Interviewer: Which surface of the target does this binder cover?

Designer: A mostly helical patch on a protein-tyrosine-phosphatase from Idiomarina, with a loop along one edge. The binder is a nanobody that reaches it through its CDR loops. All the structures and outcomes here come from computation, and none is a measurement.

Interviewer: The target sequence is: MFDKILIICTGNICRSPIAEQLLQQARPDKHISSAGIATDAAKLSGHDIDKTAREVAEATGVNLQSHSARQADRHLIADHDLVLVLEQKQKEILSQRYPEARGKIMLLGQWQAGGKDIADPYKKSKDFHQQVLGELEQATTLWAERL

The starting nanobody is: QVQLVESGGGLVQAGDSLRLSCAASGRFFSLYSMGWFRQALGKEREFVAVIRRIGGRTYYTDSVKGRFTISRDNAKNTVYLQMNSLKPEDTAVYYCARLDPGFLLPTPEPSDADYWGQGTQVTVSS

Backbone model:
Amino acid sequence: MFDKILIICTGNICRSPIAEQLLQQARPDKHISSAGIATDAAKLSGHDIDKTAREVAEATGVNLQSHSARQADRHLIADHDLVLVLEQKQKEILSQRYPEARGKIMLLGQWQAGGKDIADPYKKSKDFHQQVLGELEQATTLWAERL
Amino acid sequence: QVQLVESGGGLVQAGDSLRLSCAASGRFFSLYSMGWFRQALGKEREFVAVIRRIGGRTYYTDSVKGRFTISRDNAKNTVYLQMNSLKPEDTAVYYCARLDPGFLLPTPEPSDADYWGQGTQVTVSS
């Protein structure tokens, strides 16, 4: 039974905080959180959702709460039952860094065609952000059905 | 597997009202945006109205704005289309659709639907 779910992308500003709020809204009975694999190195700690990503999501009628980007660490990962990453590369990095968590790290895009990466839209066009948002909505809906 | 069953169609006169219903099977109805499309004889299926899964936002094709209202009842797995001030040009088969969760645009196209109902005929005579 998965109760606490952690969603991890690179910076915790474009993909994982939106996926967090989408999945939390779809499953209010769960505890959904997000973090970044490289938030501190990118100097993004404390930052809200990327302005373009928020603008694109809110244009579709999604209401996004404020967010404070944070770095994933061993303690945060240990506190969650399931860890969902946006890319296969992130799964590999986290599995090497936290081998004790390897068995609970899965792709957010797991349920699409044998697993699908969801690309980083940071500093990309609004059209690319729209494509990524659609992929996040599809992935979080499929997970909501399975949790 | 989802089944969508429309009802409420019929023959009416211009200016009349009709209420269409669409009953959905399955346990995940509330996770999906729902829409109504219509197809007049000899024409392609076109968007009429959509209600979003999150926030319940609604969008309409221009020709029905102010006359049609889409709504949903998640407890009954049902989506509705209230059609007021009907015109002969509203004559069509009306289809209920469940939309792909990746759909983001205000006006979905038929390719954005992953399940369709069988349709219900609405005929508006002058």
């Amino acid at each position: 039974m998965f109760d606490k779910i952690l969603i991890i992308c690179t910076g915790n500003i474009c993909r994982s905080p939106i996926a967090e709020q989408l999945l939390q809204q779809a499953r209010p009975d769960k505890h959904i959180s997000s973090a970044g694999i490289a938030t501190d190195a990118a100097k993004l700690s404390g930052h809200d959702i990327d302005k373009t990503a928020r603008e694109v999501a809110e244009a579709t009628g999604v209401n996004l709460q404020s967010h404070s980007a944070r770095q994933a660490d061993r303690h945060l990962i240990a506190d969650h039952d399931l860890v969902l990453v946006l890319e296969q590369k992130q799964k590999e990095i986290l599995s090497q860094r936290y081998p004790e968590a390897r068995g609970k790290i899965m792709l957010l895009g797991q349920w699409q065609a044998g697993g699908k990466d969801i690309a980083d839209p940071y500093k990309k066009s609004k059209d690319f952000h729209q494509q990524v948002l659609g992929e996040l909505e599809q992935a979080t809906t499929l997970w909501a059905e399975r949790l | 597997q989802v089944q969508l069953v429309e009802s409420g169609g019929g023959l009416v006169q211009a200016g009349d009202s009709l209420r269409l219903s669409c009953a959905a099977s399955g346990r995940f109805f509330s996770l999906y945006s729902m829409g109504w499309f219509r197809q007049a004889l000899g024409k392609e299926r076109e968007f009429v109205a959509v209600i979003r899964r999150i926030g319940g936002r609604t969008y309409y094709t221009d020709s029905v704005k102010g006359r049609f209202t889409i709504s949903r009842d998640n407890a009954k797995n049902t989506v509705y289309l209230q059609m007021n001030s009907l015109k002969p040009e509203d004559t069509a088969v009306y289809y209920c659709a469940r939309l792909d969760p990746g759909f983001l645009l205000p006006t979905p196209e038929p390719s954005d639907a992953d399940y369709w109902g069988q349709g219900t005929q609405v005929t508006v005579s002058s």

Numbering runs sequentially along each chain, with no antibody scheme. What touches what at the start?

Designer: In CDR1, F28 lies against target E145, L31 against target A26, and Y32 against target T141 and E145, hydrogen bonding to the latter. In CDR2, R52 forms a salt bridge with target E137, R53 hydrogen bonds to target T141, and I54 and R57 meet the target loop at V62 and G61. In CDR3, P101 covers target Q138 and T141, and L104 covers target Q130 and G134.

Interviewer: The first step is I to H at position 54. Where does that variant land relative to the starting design?

Designer: Far above it in the predictions, so it becomes the running best. I54 touched only target V62, whereas histidine spreads across target T60, G61 and V62 and hydrogen bonds to E137. Binder L31 gains contact with target T141, though binder R52 loses its salt bridge and Y32 its packing against target E145. A ring that both packs and bonds plausibly outweighs those losses.

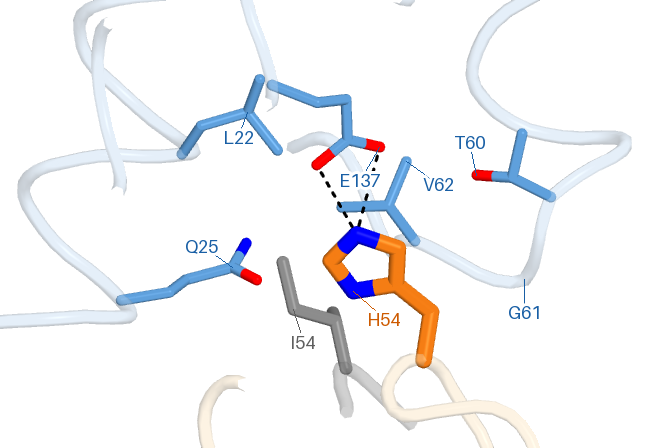
I to H at position 54 near target T60, G61, V62 and E137, with the old side chain gray, the new one orange and target residues blue. Each close-up shows one of several predicted models, with close polar atoms joined by dashes; the description keeps to bonds found in a majority of the models.

Interviewer: I'm deciding whether to order L to G at position 105 with E to S at position 109. Is predicted binding better or worse?

Designer: Better, and both mutations carry forward. Neither CDR3 position keeps up contact with the target, before or after. The only new encounter brings binder R27 near target R27, a pairing of like charges, so the contacts don't explain the gain.

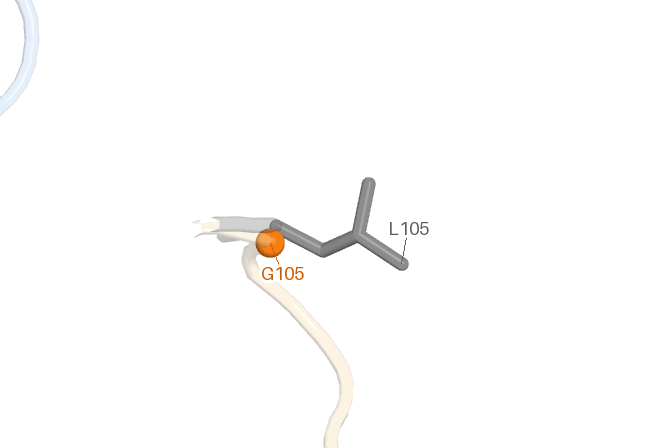
L to G at position 105, with no target residue near enough to draw.

Interviewer: What would you expect from R to W at position 53 with H to I at position 54?

Designer: Stronger binding, probably, and this becomes the running best. Binder R53 had been making a salt bridge with target E137 and a hydrogen bond to T141. Tryptophan still hydrogen bonds to E137 and also lies against target L22 and A26. The restored isoleucine gives up histidine's bond and sits against target Q25 and V62.

Binder R52 regains its bridge to target E137 and hydrogen bonds to target T60. The two R27 residues separate, and binder D100 loses a bond to target Q138. Covering a nonpolar patch while satisfying E137 may explain the gain, but neither mutation can take the credit alone.

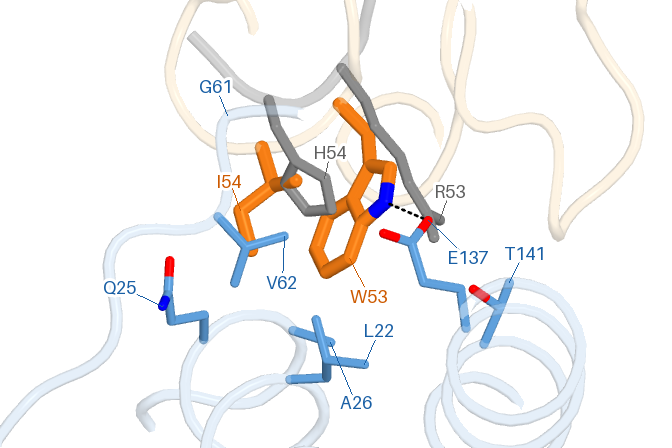
R to W at position 53 and H to I at position 54, with target L22, Q25, A26, V62 and E137.

Interviewer: Could W to F at position 53 weaken the interaction?

Designer: Yes, it is predicted to weaken it greatly, so W53 stays. The variant has no reliable placement on the target. Phenylalanine is smaller and lacks the ring NH that can bond to target E137, which suggests that being aromatic is not enough.

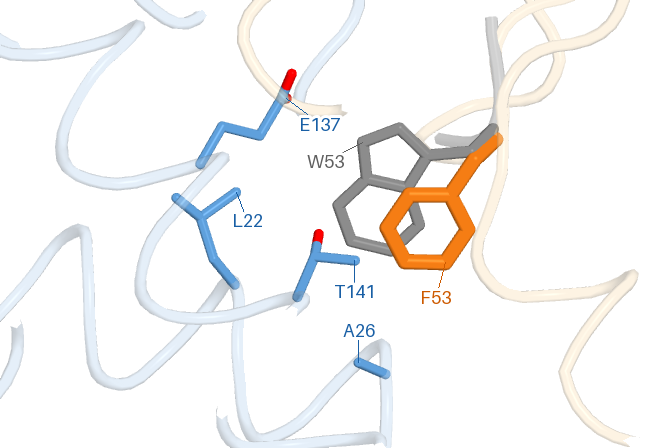
W to F at position 53, with target L22, A26, E137 and T141.

Interviewer: Where does R to K at position 52 land relative to the running best?

Designer: Far below it, as modelled. Arginine hydrogen bonds to both the backbone and side chain of target T60 while bridging to E137. Lysine only grazes T60. Binder R57 also leaves target T60, and binder L104 leaves target L133 and G134. The charge is the same, so arginine's reach and broad hydrogen-bonding tip probably matter.

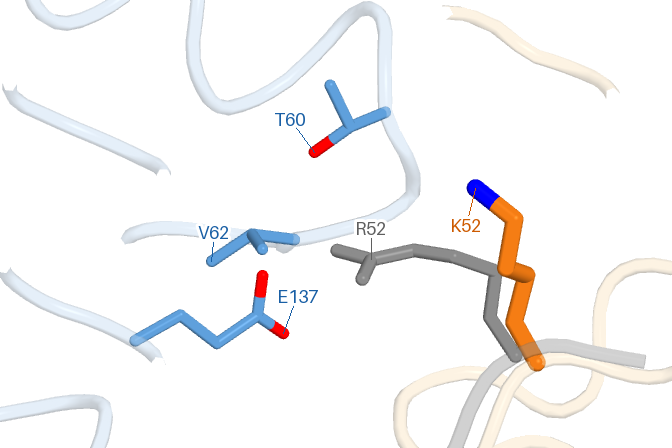
R to K at position 52, with target T60, V62 and E137.

Interviewer: If I order R to I at position 52, is it expected to bind better or worse?

Designer: Much worse, and R52 stays. No trustworthy complex emerges. Isoleucine's side chain offers neither charge nor hydrogen bonds, so it presumably cannot link target T60 and E137.

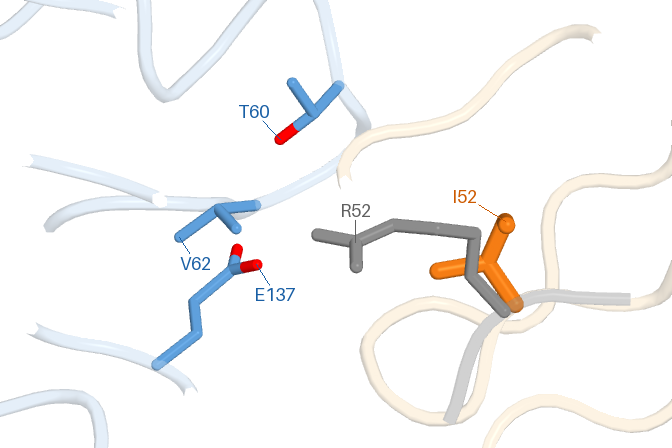
R to I at position 52, with target T60, V62 and E137.

Interviewer: What would you expect from W to L at position 53 with I to Q at position 54?

Designer: Much weaker binding, likely, and neither is kept. The binder's position becomes uncertain. Leucine cannot reproduce tryptophan's bond to target E137, and glutamine puts a polar group where isoleucine met target V62. Either or both could be responsible.

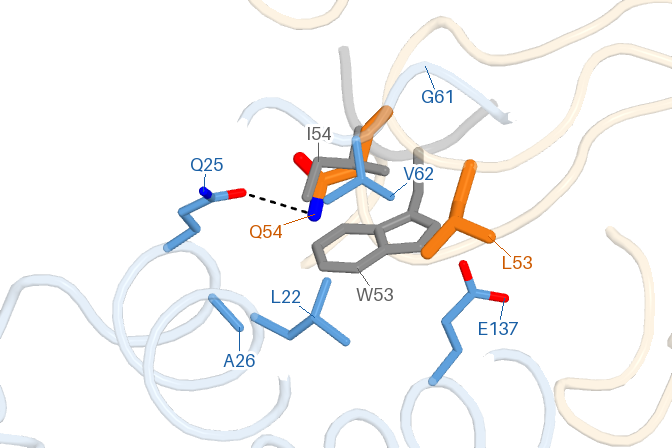
W to L at position 53 and I to Q at position 54, with target L22, Q25, A26, V62 and E137.

Interviewer: Could F to Y at position 28 with I to T at position 54 weaken the interaction?

Designer: Yes, it likely does, so both are dropped. Tyrosine stays against target E145 and adds a hydrogen bond to its backbone. Threonine keeps contact with target V62 and trades packing against target Q25 for a hydrogen bond, while binder W53 also reaches Q25. New hydrogen bonds need not pay off, perhaps because those groups must first give up water.

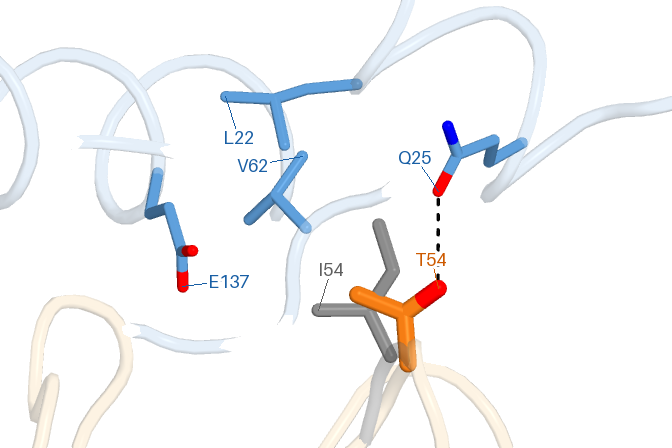
I to T at position 54, with target L22, Q25, V62 and E137.

Interviewer: Where does I to S at position 54 land?

Designer: Below the running best in the predictions. Serine hydrogen bonds to target Q25 but no longer lies against V62. Binder W53 loses contact with target A26, and binder R57 with target T60. I infer that isoleucine's bulk helps seat the neighboring residues.

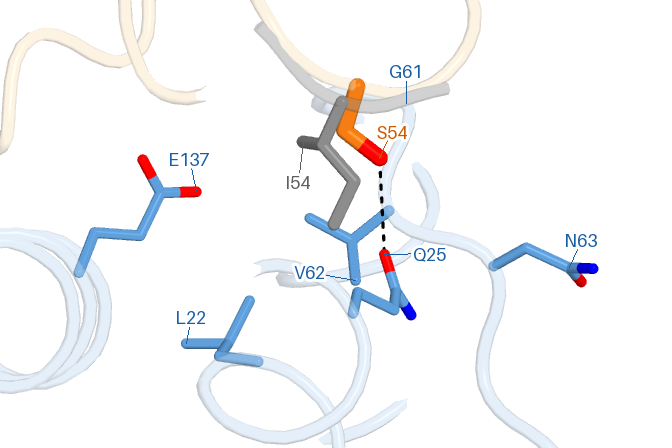
I to S at position 54, with target Q25, G61, V62 and N63.

Interviewer: I'm considering ordering I to N at position 54. Better or worse?

Designer: Predicted binding drops sharply, so I54 stays. Asparagine merely brushes the surroundings, including target Q25 and V62. Binder W53 gains contact with Q25, but binder R52 loses its side-chain bond to target T60, and binder R57 loses its bond to the target A59 backbone and its contact with T60. Since histidine did well alongside R53, the trouble may be poor filling of this space more than polarity itself.

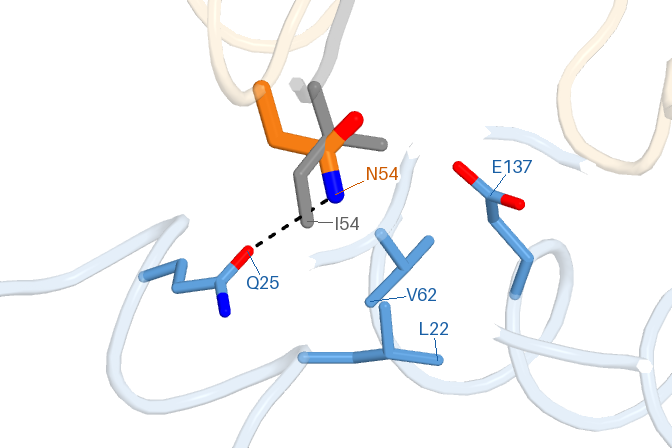
I to N at position 54, with target L22, Q25, V62 and E137.

Interviewer: What would you expect from F to L at position 28 with R to K at position 52?

Designer: Much weaker binding, and neither carries forward. The modelling cannot place this binder with any certainty. Lysine alone already lost the bonds to target T60 and E137, so it may account for much of this.

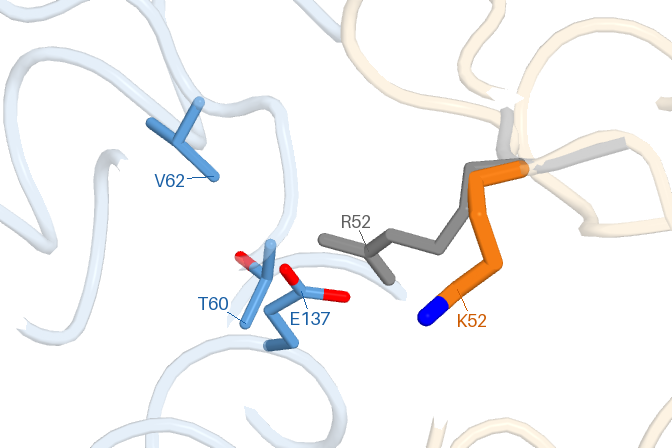
R to K at position 52, laid onto the earlier design's pose, with target T60, V62 and E137.

Interviewer: Could F to L at position 28 weaken the interaction on its own?

Designer: Yes, it likely does, and F28 stays. Leucine still rests against target E145, so the contacts give no clear explanation. A flat ring may simply cover that side chain better.

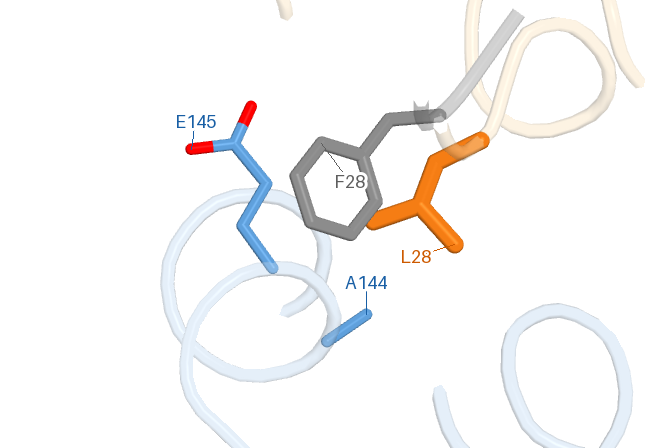
F to L at position 28, with target A144 and E145.

Interviewer: Where does R to Y at position 52 with P to Y at position 101 land?

Designer: Far below the running best, as computed, with no dependable binding arrangement. Tyrosine at 52 cannot form arginine's salt bridge to target E137. At 101, a large ring replaces the compact proline against target Q138 and T141 and might crowd that helix, but this pair cannot separate the effects.

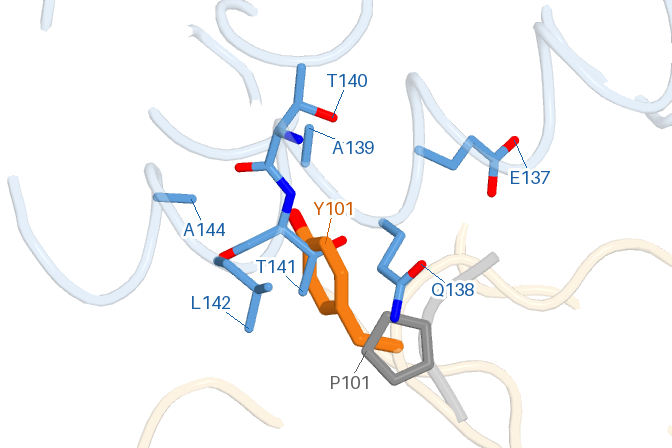
P to Y at position 101, laid onto the earlier design's pose, with target E137, Q138, T141 and L142.

Interviewer: If I order L to F at position 31 with L to K at position 104, is predicted binding better or worse?

Designer: Much worse, so both leucines stay. L31 touched target A26 and A144, and L104 lay across target T60, Q130, L133, G134 and E137. The variant docks differently. F31 sits among target F2, M106, W111, W143, R146 and L147, with a backbone hydrogen bond to R146, while K104 makes no lasting contact. Extra bulk at 31 or charge at 104 may disfavor the original fit.

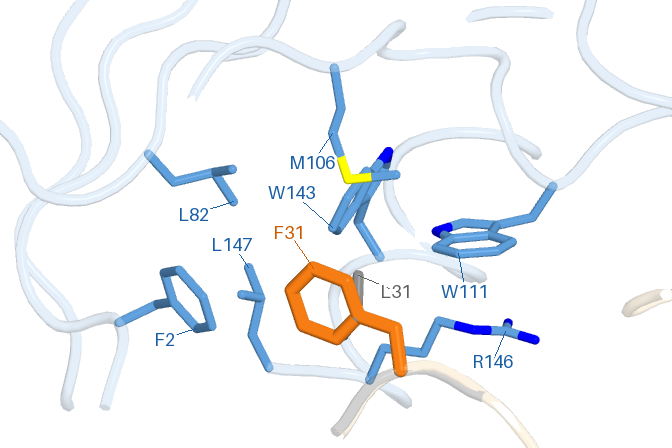
L to F at position 31, with the old binder laid onto the new pose, near target F2, M106, W111, W143, R146 and L147.

Interviewer: What would you expect from F to D at position 28 with F to L at position 103?

Designer: Much weaker binding, likely, and neither is kept. Aspartate puts a negative charge beside target E145, where the ring used to rest. Binder F103 only skimmed target E137, and leucine makes no persistent contact. Binder R52 loses a bond to target T60, R57 pulls away from T60, and L104 from target E137. Repulsion is a plausible cause, though it isn't isolated.

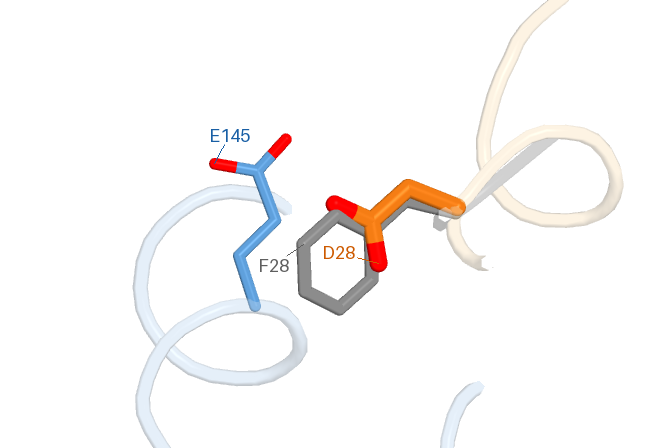
F to D at position 28, with target E145.

Interviewer: Could G to K at position 102 weaken the interaction?

Designer: Yes, that is the prediction, so G102 stays. Glycine lightly touches target G134, E137 and Q138. Lysine presses against G134 and Q138 but forms no salt bridge with E137. The added contact doesn't explain the loss; the loop may prefer glycine's small size or backbone freedom.

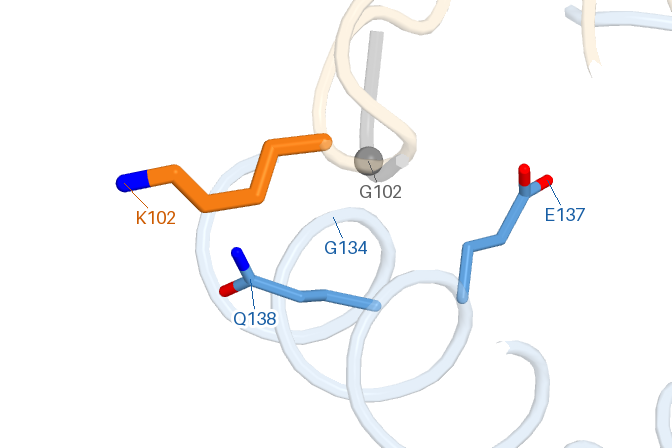
G to K at position 102, with target G134, E137 and Q138.

Interviewer: Where does Y to P at position 32 with G to A at position 102 land?

Designer: Far below the running best in the predictions, without a credible docking position. Proline removes the ring that met target T141 and the hydroxyl that bonded to E145, and it could distort CDR1. Alanine adds a methyl group close to the target helix. The blame can't be divided between them.

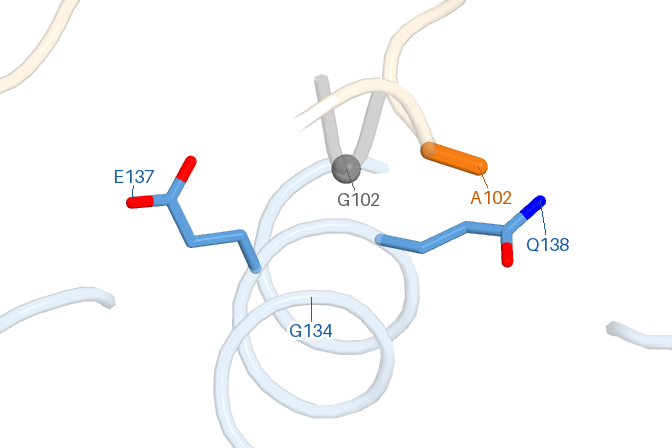
G to A at position 102, laid onto the earlier design's pose, with target G134, E137 and Q138.

Interviewer: I'm weighing an order for F to R at position 28 with P to Q at position 101. Better or worse?

Designer: Worse; predicted binding drops, and neither is kept. Arginine rests against target E145 without a salt bridge and comes near the like-charged target R27. Glutamine keeps proline's contacts and adds hydrogen bonds to target T141 and E145. Binder L31 gains contact with E145 and W53 with T141, while Y32 loses its contact with T141. Repulsion or a floppier CDR3 might outweigh the new bonds.

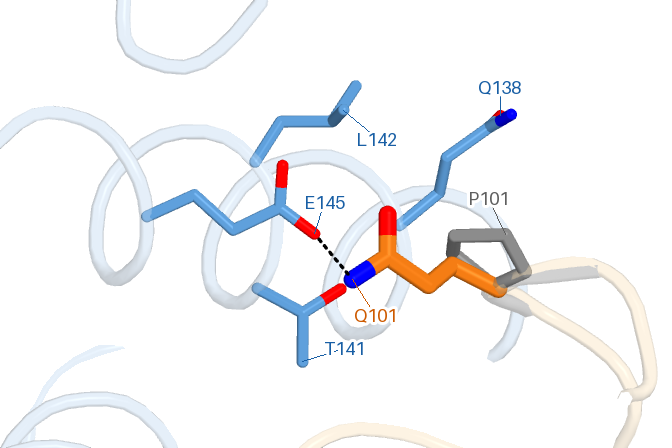
P to Q at position 101, with target Q138, T141, L142 and E145.

Interviewer: Which design is best overall?

Designer: The one from the third step, predicted to bind far better than the start, with a confidently modelled interface. It carries R to W at position 53, L to G at position 105 and E to S at position 109, and position 54 is isoleucine again.

Its sequence is: QVQLVESGGGLVQAGDSLRLSCAASGRFFSLYSMGWFRQALGKEREFVAVIRWIGGRTYYTDSVKGRFTISRDNAKNTVYLQMNSLKPEDTAVYYCARLDPGFLGPTPSPSDADYWGQGTQVTVSS

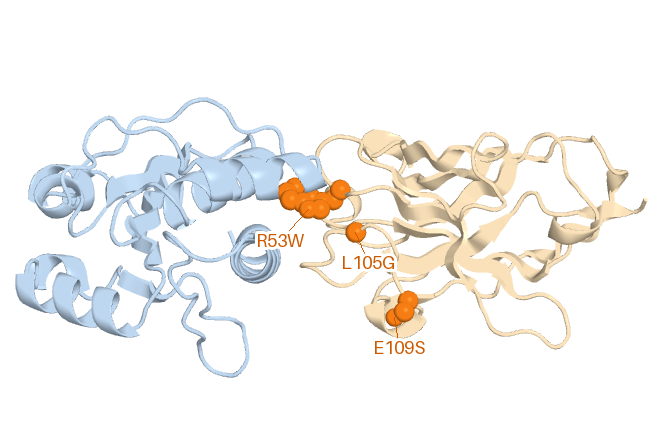
The whole final complex, with the target pale blue, the binder pale orange and the side chains that differ from the start as orange spheres.

Interviewer: So what does this target want from a binder?

Designer: The predictions favor a CDR2 that combines packing with well-placed bonds. That means arginine at 52 to link target T60 and E137, and tryptophan at 53 to cover target L22 and A26 while bonding to E137. Beside that tryptophan, they favor isoleucine at 54 against target Q25 and V62, with binder R57 lying along target A59 to G61.

Around that core, they prefer phenylalanine at 28 against target E145 and glycine at 102. Binder L31, Y32, P101 and L104 complete the interface and look worth keeping, though each was changed only as part of a pair. The same caution applies to crediting G105 or S109.

They disfavor lookalike swaps at 52 and 53, small polar side chains at 54 and, less certainly, either charge at 28. On this surface, an extra hydrogen bond does not by itself improve predicted binding.